The binder covers a patch on a DUF1493 domain-containing protein from Hymenobacter sp. CRA2, where acidic side chains lie beside a loop rich in hydrophobic and aromatic residues. It is a 67-residue minibinder that lays two helices across this surface. Every structure and outcome here is a computed prediction, not a laboratory measurement.

Target sequence: MLLAVETHFPSAPRISWSSFQLFVAAQTSCETTVLTTEASVEEDMGVTGMEAEDLVKDLAVRFGIDVSGFVYEDYFYPEPHLFLDYSRYRIKPLKLGDLYQAALTGRLV

Starting binder sequence: ESKVNKILRRLMRRANKKSSRKKRFGIHKAFSDFLMEVVEEQGGVDLDDFTEEEVEEIFERAVRLFN

A model of the two together, with the target as the first chain:
Amino acid sequence: MLLAVETHFPSAPRISWSSFQLFVAAQTSCETTVLTTEASVEEDMGVTGMEAEDLVKDLAVRFGIDVSGFVYEDYFYPEPHLFLDYSRYRIKPLKLGDLYQAALTGRLV
Amino acid sequence: ESKVNKILRRLMRRANKKSSRKKRFGIHKAFSDFLMEVVEEQGGVDLDDFTEEEVEEIFERAVRLFN
Repeated sequence: MLLAVETHFPSAPRISWSSFQLFVAAQTSCETTVLTTEASVEEDMGVTGMEAEDLVKDLAVRFGIDVSGFVYEDYFYPEPHLFLDYSRYRIKPLKLGDLYQAALTGRLV
Repeated sequence: ESKVNKILRRLMRRANKKSSRKKRFGIHKAFSDFLMEVVEEQGGVDLDDFTEEEVEEIFERAVRLFN
């Protein structure tokens, strides 16, 4: 008798990569070909400033992520304005795969 | 927030999706420089007097510099 009971071990992620990717595509208008686990959110996806804050907040709401320890200015340039000096900012890389892991674990730091 | 900054924010969001980080920084710097060049040429015009079309044209000039 074929029953699915033997497969309810927690081997499959509660959020599929494809469903995560589609949500991010909708929020950022990025083509899905850009949205790989290795894509830099800022450098490759071009998401920064207020768009980045909105993305992280939307992900937190959608997937139940605790973002209280996340420091936006460590990872994103500020919202563009006239004469913004980008050389004053040194940001760390953040990959889309890192956001996916945060969605799975429930915490982004 | 000034009118020019609102327009610049929108234009940079589009450019950020199409360009490398280095190109995006260059476009932003060139836009700022070109805008101030126009302000000087016009005798110190108020930034809020630019039309959206004028701001977009200056921005496209900056984009073309980095093609």

Each trial alters the binder and is compared with the incumbent, the best design so far, which is initially the starting sequence.

## Trial 1: Lys17→Gly

Lys17, in the binder's first helix, forms a salt bridge with target Glu51, hydrogen bonds to the backbone of Thr28 and lies against Cys30 and Met45. Replacing it with glycine is predicted to be very harmful. Gly17 only grazes target Met45 and Gly46, and binder Arg13 loses touch with Glu51. The site probably needs lysine's reach and positive charge, and glycine may also weaken the helix.

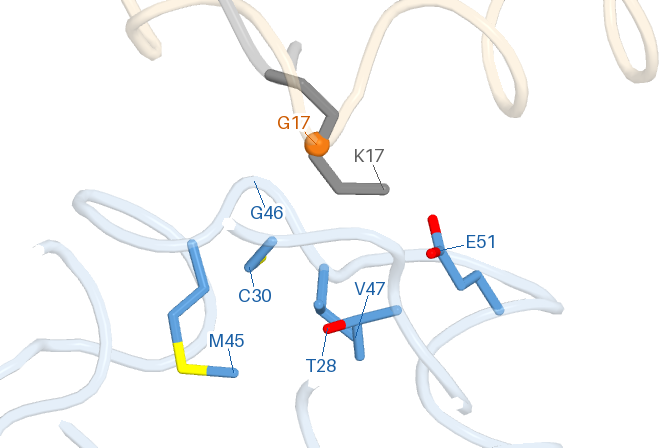
Lys17→Gly near target Thr28, Cys30, Met45 and Glu51, with the old side chain in gray, the new in orange and target residues in blue. Throughout, dashed lines are the polar contacts of just the one model drawn; the text follows the consensus of the predictions, so the two can differ.

## Trial 2: Asn16→Leu

Asn16, also in the first helix, rests against target Gly46. The leucine variant is a much poorer predicted binder. Leu16 finds no lasting partner, and binder Lys17, His28 and Ser32 each lose an interaction. A small polar side chain may suit the exposed backbone at this glycine better than a branched hydrocarbon does.

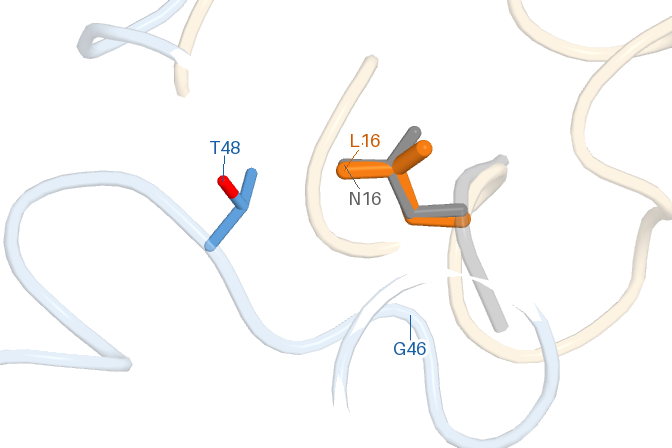
Asn16→Leu beside target Gly46 and Thr48.

## Trial 3: Arg9→Lys + Asn16→Asp + Phe25→Tyr

Binder Arg9 pairs with target Glu79, Asn16 meets Gly46, and Phe25, in the second helix, sits against Tyr77 and Tyr86. Together the changes are predicted to be very harmful. The variant cannot be placed reliably on the target. Asp16 could be repelled by the acidic surface, but no single change can be blamed.

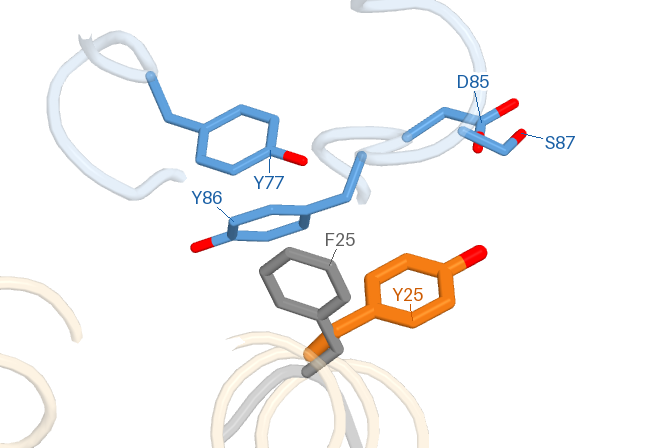
Phe25→Tyr with target Tyr77 and Tyr86.

## Trial 4: Arg9→Asn + Arg24→Tyr + Phe31→Tyr

Arg9 forms a salt bridge with target Glu79. In the second helix, Arg24 engages both the charge and the backbone of target Glu42, while Phe31 touches Leu82. This combination yields a far poorer predicted binder.

Asn9 hydrogen bonds to Glu79 and Tyr31 still meets Leu82, but Tyr24 leaves Glu42 for target Tyr86. Binder Arg21 also loses its salt bridge with Glu43. New hydrogen bonds from binder Asn16 and Lys17 to the target backbone apparently do not compensate. Lost charge pairing is a plausible cause, though the changes are not separated.

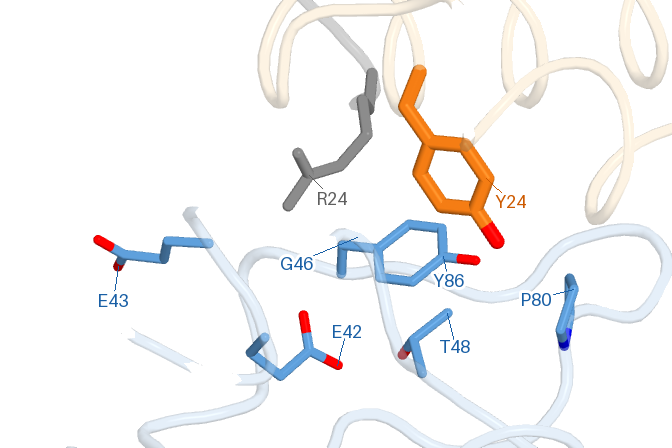
Arg24→Tyr among target Glu42, Glu43 and Tyr86.

## Trial 5: Met12→Ile + Arg13→Ile + Lys17→Ile

Along the first helix, Met12 touches target Pro80, Arg13 contacts Glu51 and pairs with Glu79, and Lys17 pairs with Glu51. The isoleucines are predicted to do severe harm, and no dependable complex emerges. Short, branched hydrocarbons cannot complement glutamates, which may explain the collective effect.

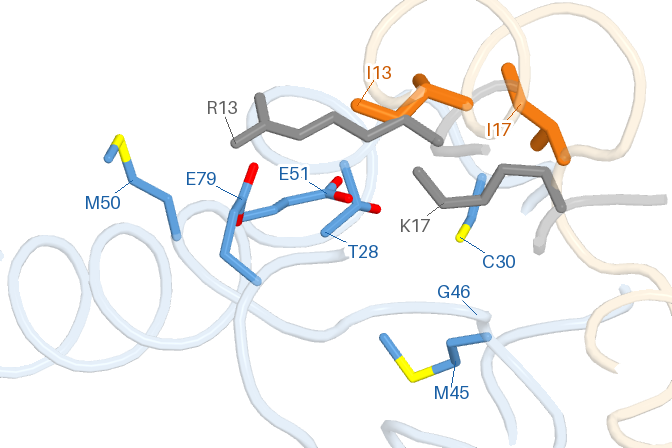
Lys17→Ile and Arg13→Ile near target Met45, Glu51 and Glu79.

## Trial 6: Leu47→Met

Leu47, in a binder loop, only brushes target Leu82. Methionine here is predicted to be harmless, with no clear benefit. Met47 settles against Leu82, as do binder Val4 and Leu8, and Arg13 gains a salt bridge with target Glu51. Extra contacts evidently need not improve a prediction, and the incumbent keeps Leu47.

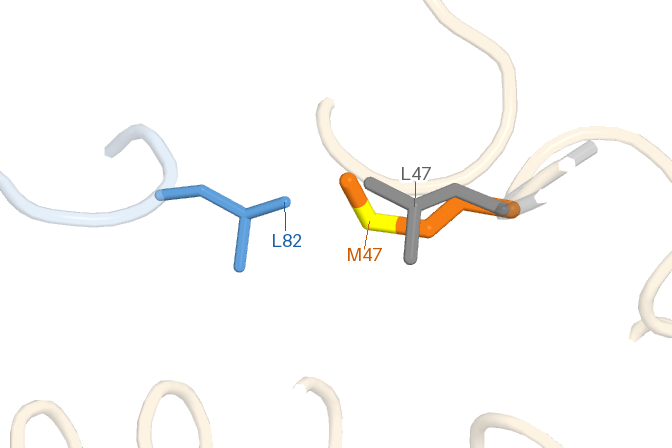
Leu47→Met next to target Leu82.

## Trial 7: Arg13→Tyr + Phe25→Tyr + His28→Gly

Arg13 reaches target Glu51 and Glu79, and Phe25 meets Tyr77 and Tyr86. Binder His28 hydrogen bonds to the backbone of target His81 and nestles among Phe83, Leu84 and Tyr86. The result is a much poorer predicted binder, whose position on the target is uncertain. Losing both a positive charge and the well-surrounded histidine ring is a likely, though unproven, explanation.

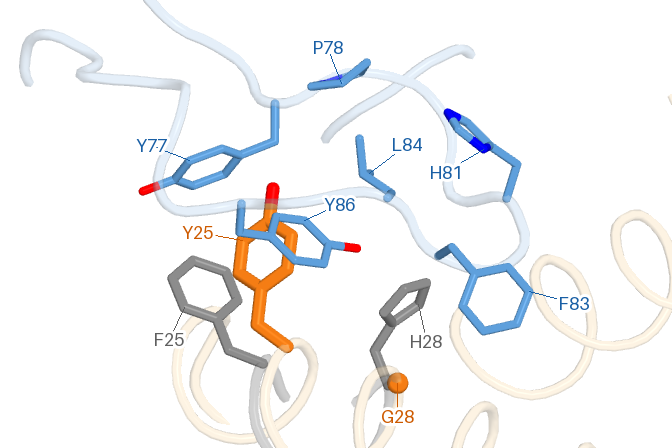
Phe25→Tyr and His28→Gly near target Tyr77, His81, Leu84 and Tyr86, with the variant overlaid on the earlier design's pose.

## Trial 8: Leu8→Phe + Lys17→Val + Phe25→Met

Leu8 leans on target His81, Lys17 pairs with Glu51, and Phe25 lies against Tyr77 and Tyr86. These changes are predicted to be strongly harmful, leaving no trustworthy binding arrangement. Losing Lys17 could suffice, as trial 1 suggests, so little is learned about the other positions.

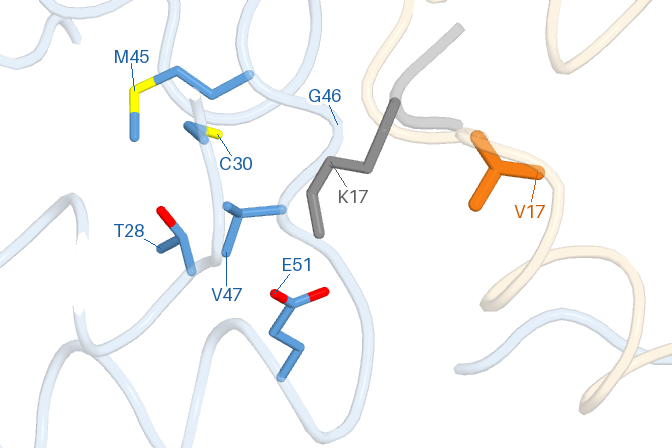
Lys17→Val near target Thr28, Cys30, Met45 and Glu51.

## Trial 9: Phe31→Gln

The ring of Phe31 rests on target Leu82. With glutamine in its place, the design is a far poorer predicted binder. Gln31 makes no persistent contact, and distant binder Lys17 loses its hold on target Thr28 and Met45. Leu82 probably needs a broad nonpolar face, which a flexible amide cannot offer.

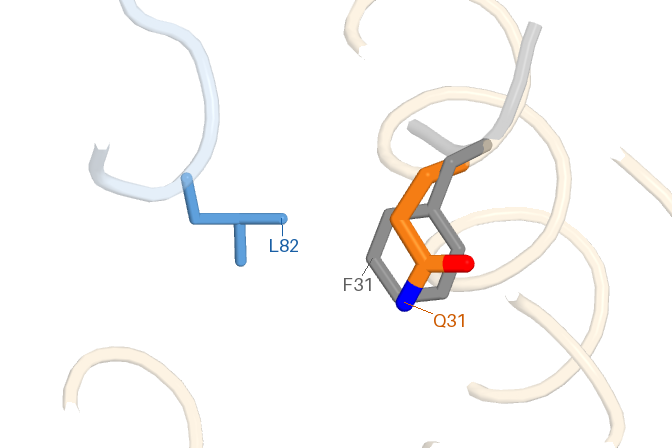
Phe31→Gln beside target Leu82.

## Trial 10: Asn5→Ile + Arg13→Met + Asn16→His

Asn5 touches target His81 and hydrogen bonds to the backbone of Leu82. Arg13 reaches Glu51 and Glu79, and Asn16 meets Gly46. The set is predicted to be very harmful, and the binder has no well-defined placement. Isoleucine has no side-chain hydrogen bond to offer and methionine has no charge, but the individual costs are unknown.

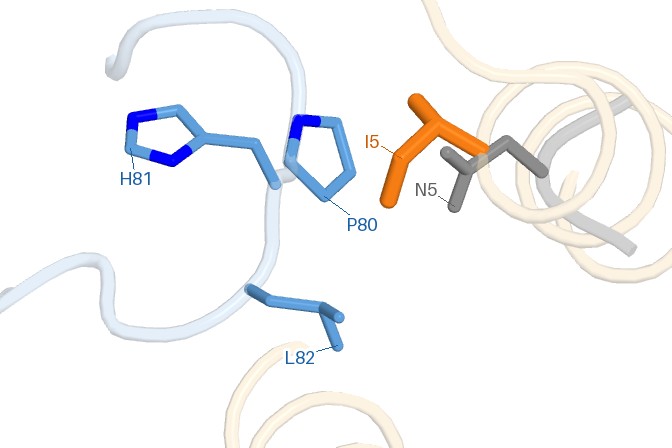
Asn5→Ile near target Pro80, His81 and Leu82.

## Trial 11: Phe25→His

Phe25 lies against target Tyr77 and Tyr86. Histidine is predicted to be helpful, and this variant becomes the incumbent. His25 keeps the same partners, so the contacts alone do not explain the gain. A smaller, more polar ring may suit the tyrosines while preserving aromatic packing.

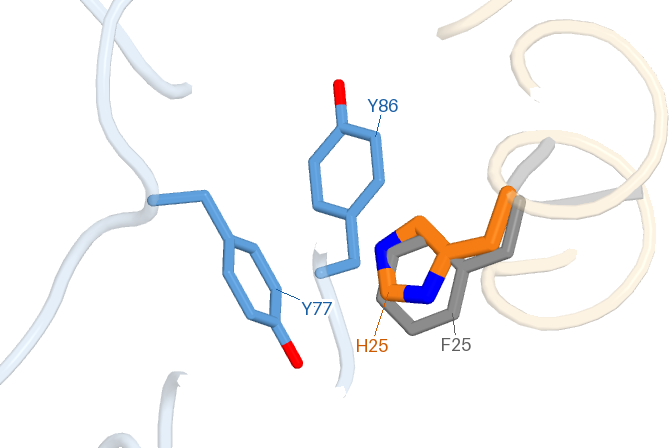
Phe25→His with target Tyr77 and Tyr86.

## Trial 12: Asn5→Asp + Arg9→Ser + Ser32→Thr

Asn5 contacts target His81 and the Leu82 backbone, Arg9 pairs with Glu79, and Ser32 touches Phe83 and hydrogen bonds to its backbone. The variant is a better predicted binder, and all three changes are carried forward.

Asp5 preserves the asparagine's interactions, and Ser9 hydrogen bonds to Glu79 in place of the salt bridge. Thr32 gives up the backbone bond but touches both Leu82 and Phe83, while binder His28 loses contact with Phe83. Threonine's added methyl group may suit this hydrophobic loop, although the credit belongs to the set.

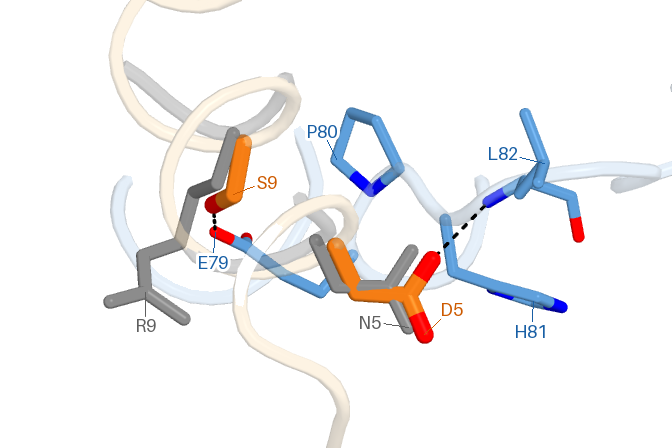
Asn5→Asp and Arg9→Ser along target Glu79, Pro80, His81 and Leu82.

## Trial 13: His25→Phe + His28→Phe + Met36→Val

His25 meets target Tyr77 and Tyr86, His28 bonds to the His81 backbone beside Leu84 and Tyr86, and Met36 touches Phe83. The combination is predicted to be harmful.

Phe25 and Val36 retain their partners. Phe28 adds contact with target Pro80 but cannot make the hydrogen bond, and binder Leu8 gains contact with Leu82 as Thr32 loses it. The missing bond may matter, but reversing the change from trial 11 could also account for the decline.

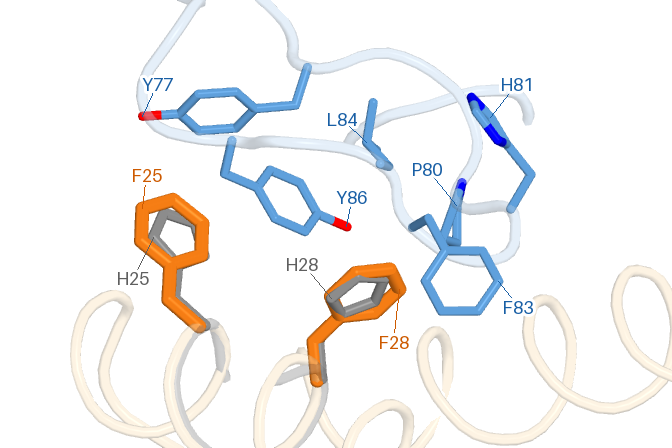
His28→Phe and His25→Phe near target Tyr77, Pro80, His81 and Tyr86.

## Trial 14: Met12→Gly + Asn16→Tyr + His25→Ile

Met12 covers target Pro80, Asn16 adjoins Gly46, and His25 meets Tyr77 and Tyr86. Changing them together gives a much poorer predicted binder, with no credible docked structure. Glycine removes packing, tyrosine may crowd Gly46, and isoleucine lacks a ring, so any of them could contribute.

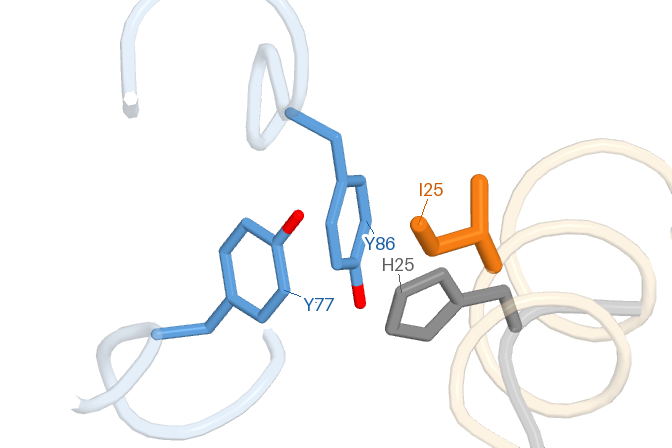
His25→Ile with target Tyr77 and Tyr86.

## Trial 15: Glu1→Gln + Ser19→Phe + Val45→Ile

These binder residues lie in loops, and none maintains contact with the target. The changes are predicted to be helpful, and all pass into the new incumbent. The replacements also stay clear of the target, so contacts do not explain the gain. An effect on the binder's own fold or overall charge is possible.

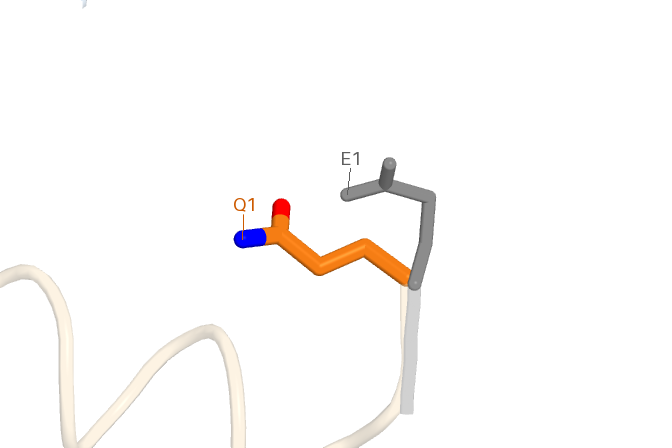
Glu1→Gln, with no target residue near enough to be drawn.

## Trial 16: Ser9→Leu

In the incumbent, Ser9 hydrogen bonds to target Glu79 and the backbone of Pro80. Leucine makes this a poorer predicted binder. Leu9 touches both residues but bonds to neither. Nearby, binder Arg13 shifts from target Glu51 to Glu79, and Lys17 trades contact with Cys30 for a bond to the Met45 backbone. The lost serine hydrogen bonds are the likeliest cause.

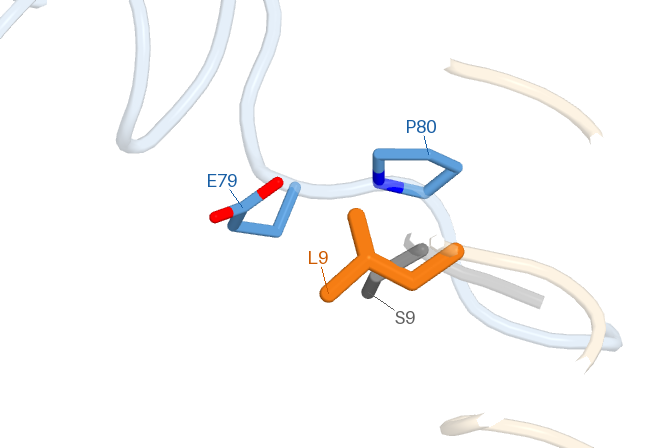
Ser9→Leu beside target Glu79 and Pro80.

## Trial 17: Phe31→Tyr

Phe31 still rests on target Leu82. Tyrosine is predicted to be harmless but no improvement, so the incumbent stands. Tyr31 keeps the contact, and binder Leu8 gains one with target Pro80. Set beside the glutamine of trial 9, this suggests that the ring matters and an added hydroxyl is tolerated.

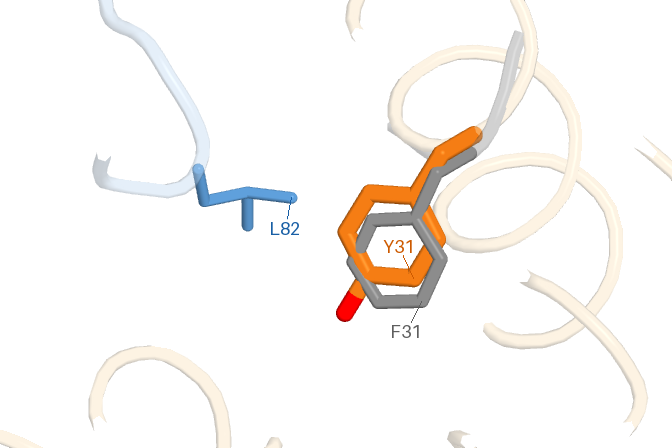
Phe31→Tyr next to target Leu82.

## The resulting design

The best design comes from trial 15 and carries Glu1→Gln + Asn5→Asp + Arg9→Ser + Ser19→Phe + Phe25→His + Ser32→Thr + Val45→Ile. It is a far better predicted binder than the starting design, and its interface is modelled with confidence.

Final binder sequence: QSKVDKILSRLMRRANKKFSRKKRHGIHKAFTDFLMEVVEEQGGIDLDDFTEEEVEEIFERAVRLFN

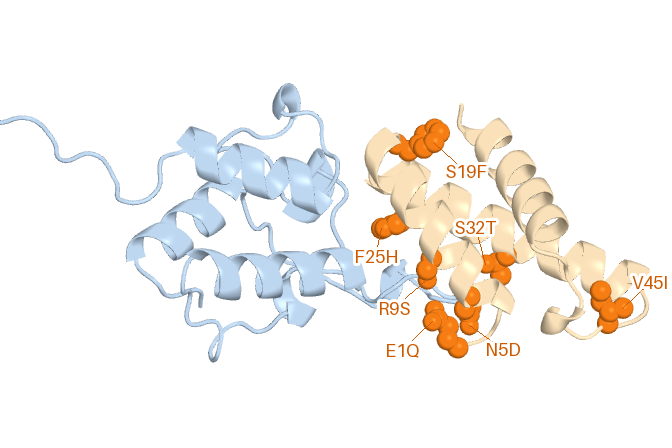
The whole final complex, with the target in pale blue, the binder in pale orange and side chains that differ from the start as orange spheres.

## What the target wants

Facing the target's acidic residues, the predictions favor long, positive side chains. Binder Lys17 against Glu51 has the most direct support. Arg21 and Arg24 pair with target Glu42 and Glu43, and Arg13 touches Glu51, but none of these is tested alone. Target Glu79 does not appear to need a salt bridge, since a small hydrogen-bonding serine serves at binder position 9.

Along the target loop from Pro80 to Leu84, the predictions favor nonpolar packing combined with hydrogen bonds to the backbone. Binder position 31 calls for an aromatic ring, phenylalanine or tyrosine, against Leu82. Binder Leu8, Met12, Thr32, Leu35 and Met36 supply further packing, while Asp5, Ser9 and His28 provide the backbone bonds. Histidine is preferred to phenylalanine at position 25, against target Tyr77 and Tyr86, and asparagine is the best residue tried at position 16, beside target Gly46.

The predictions argue against stripping the side chain from Lys17, putting leucine at position 9 or 16, and replacing the ring at position 31 with an amide. Designs that exchange several polar interface residues for hydrophobic ones at once also fare poorly.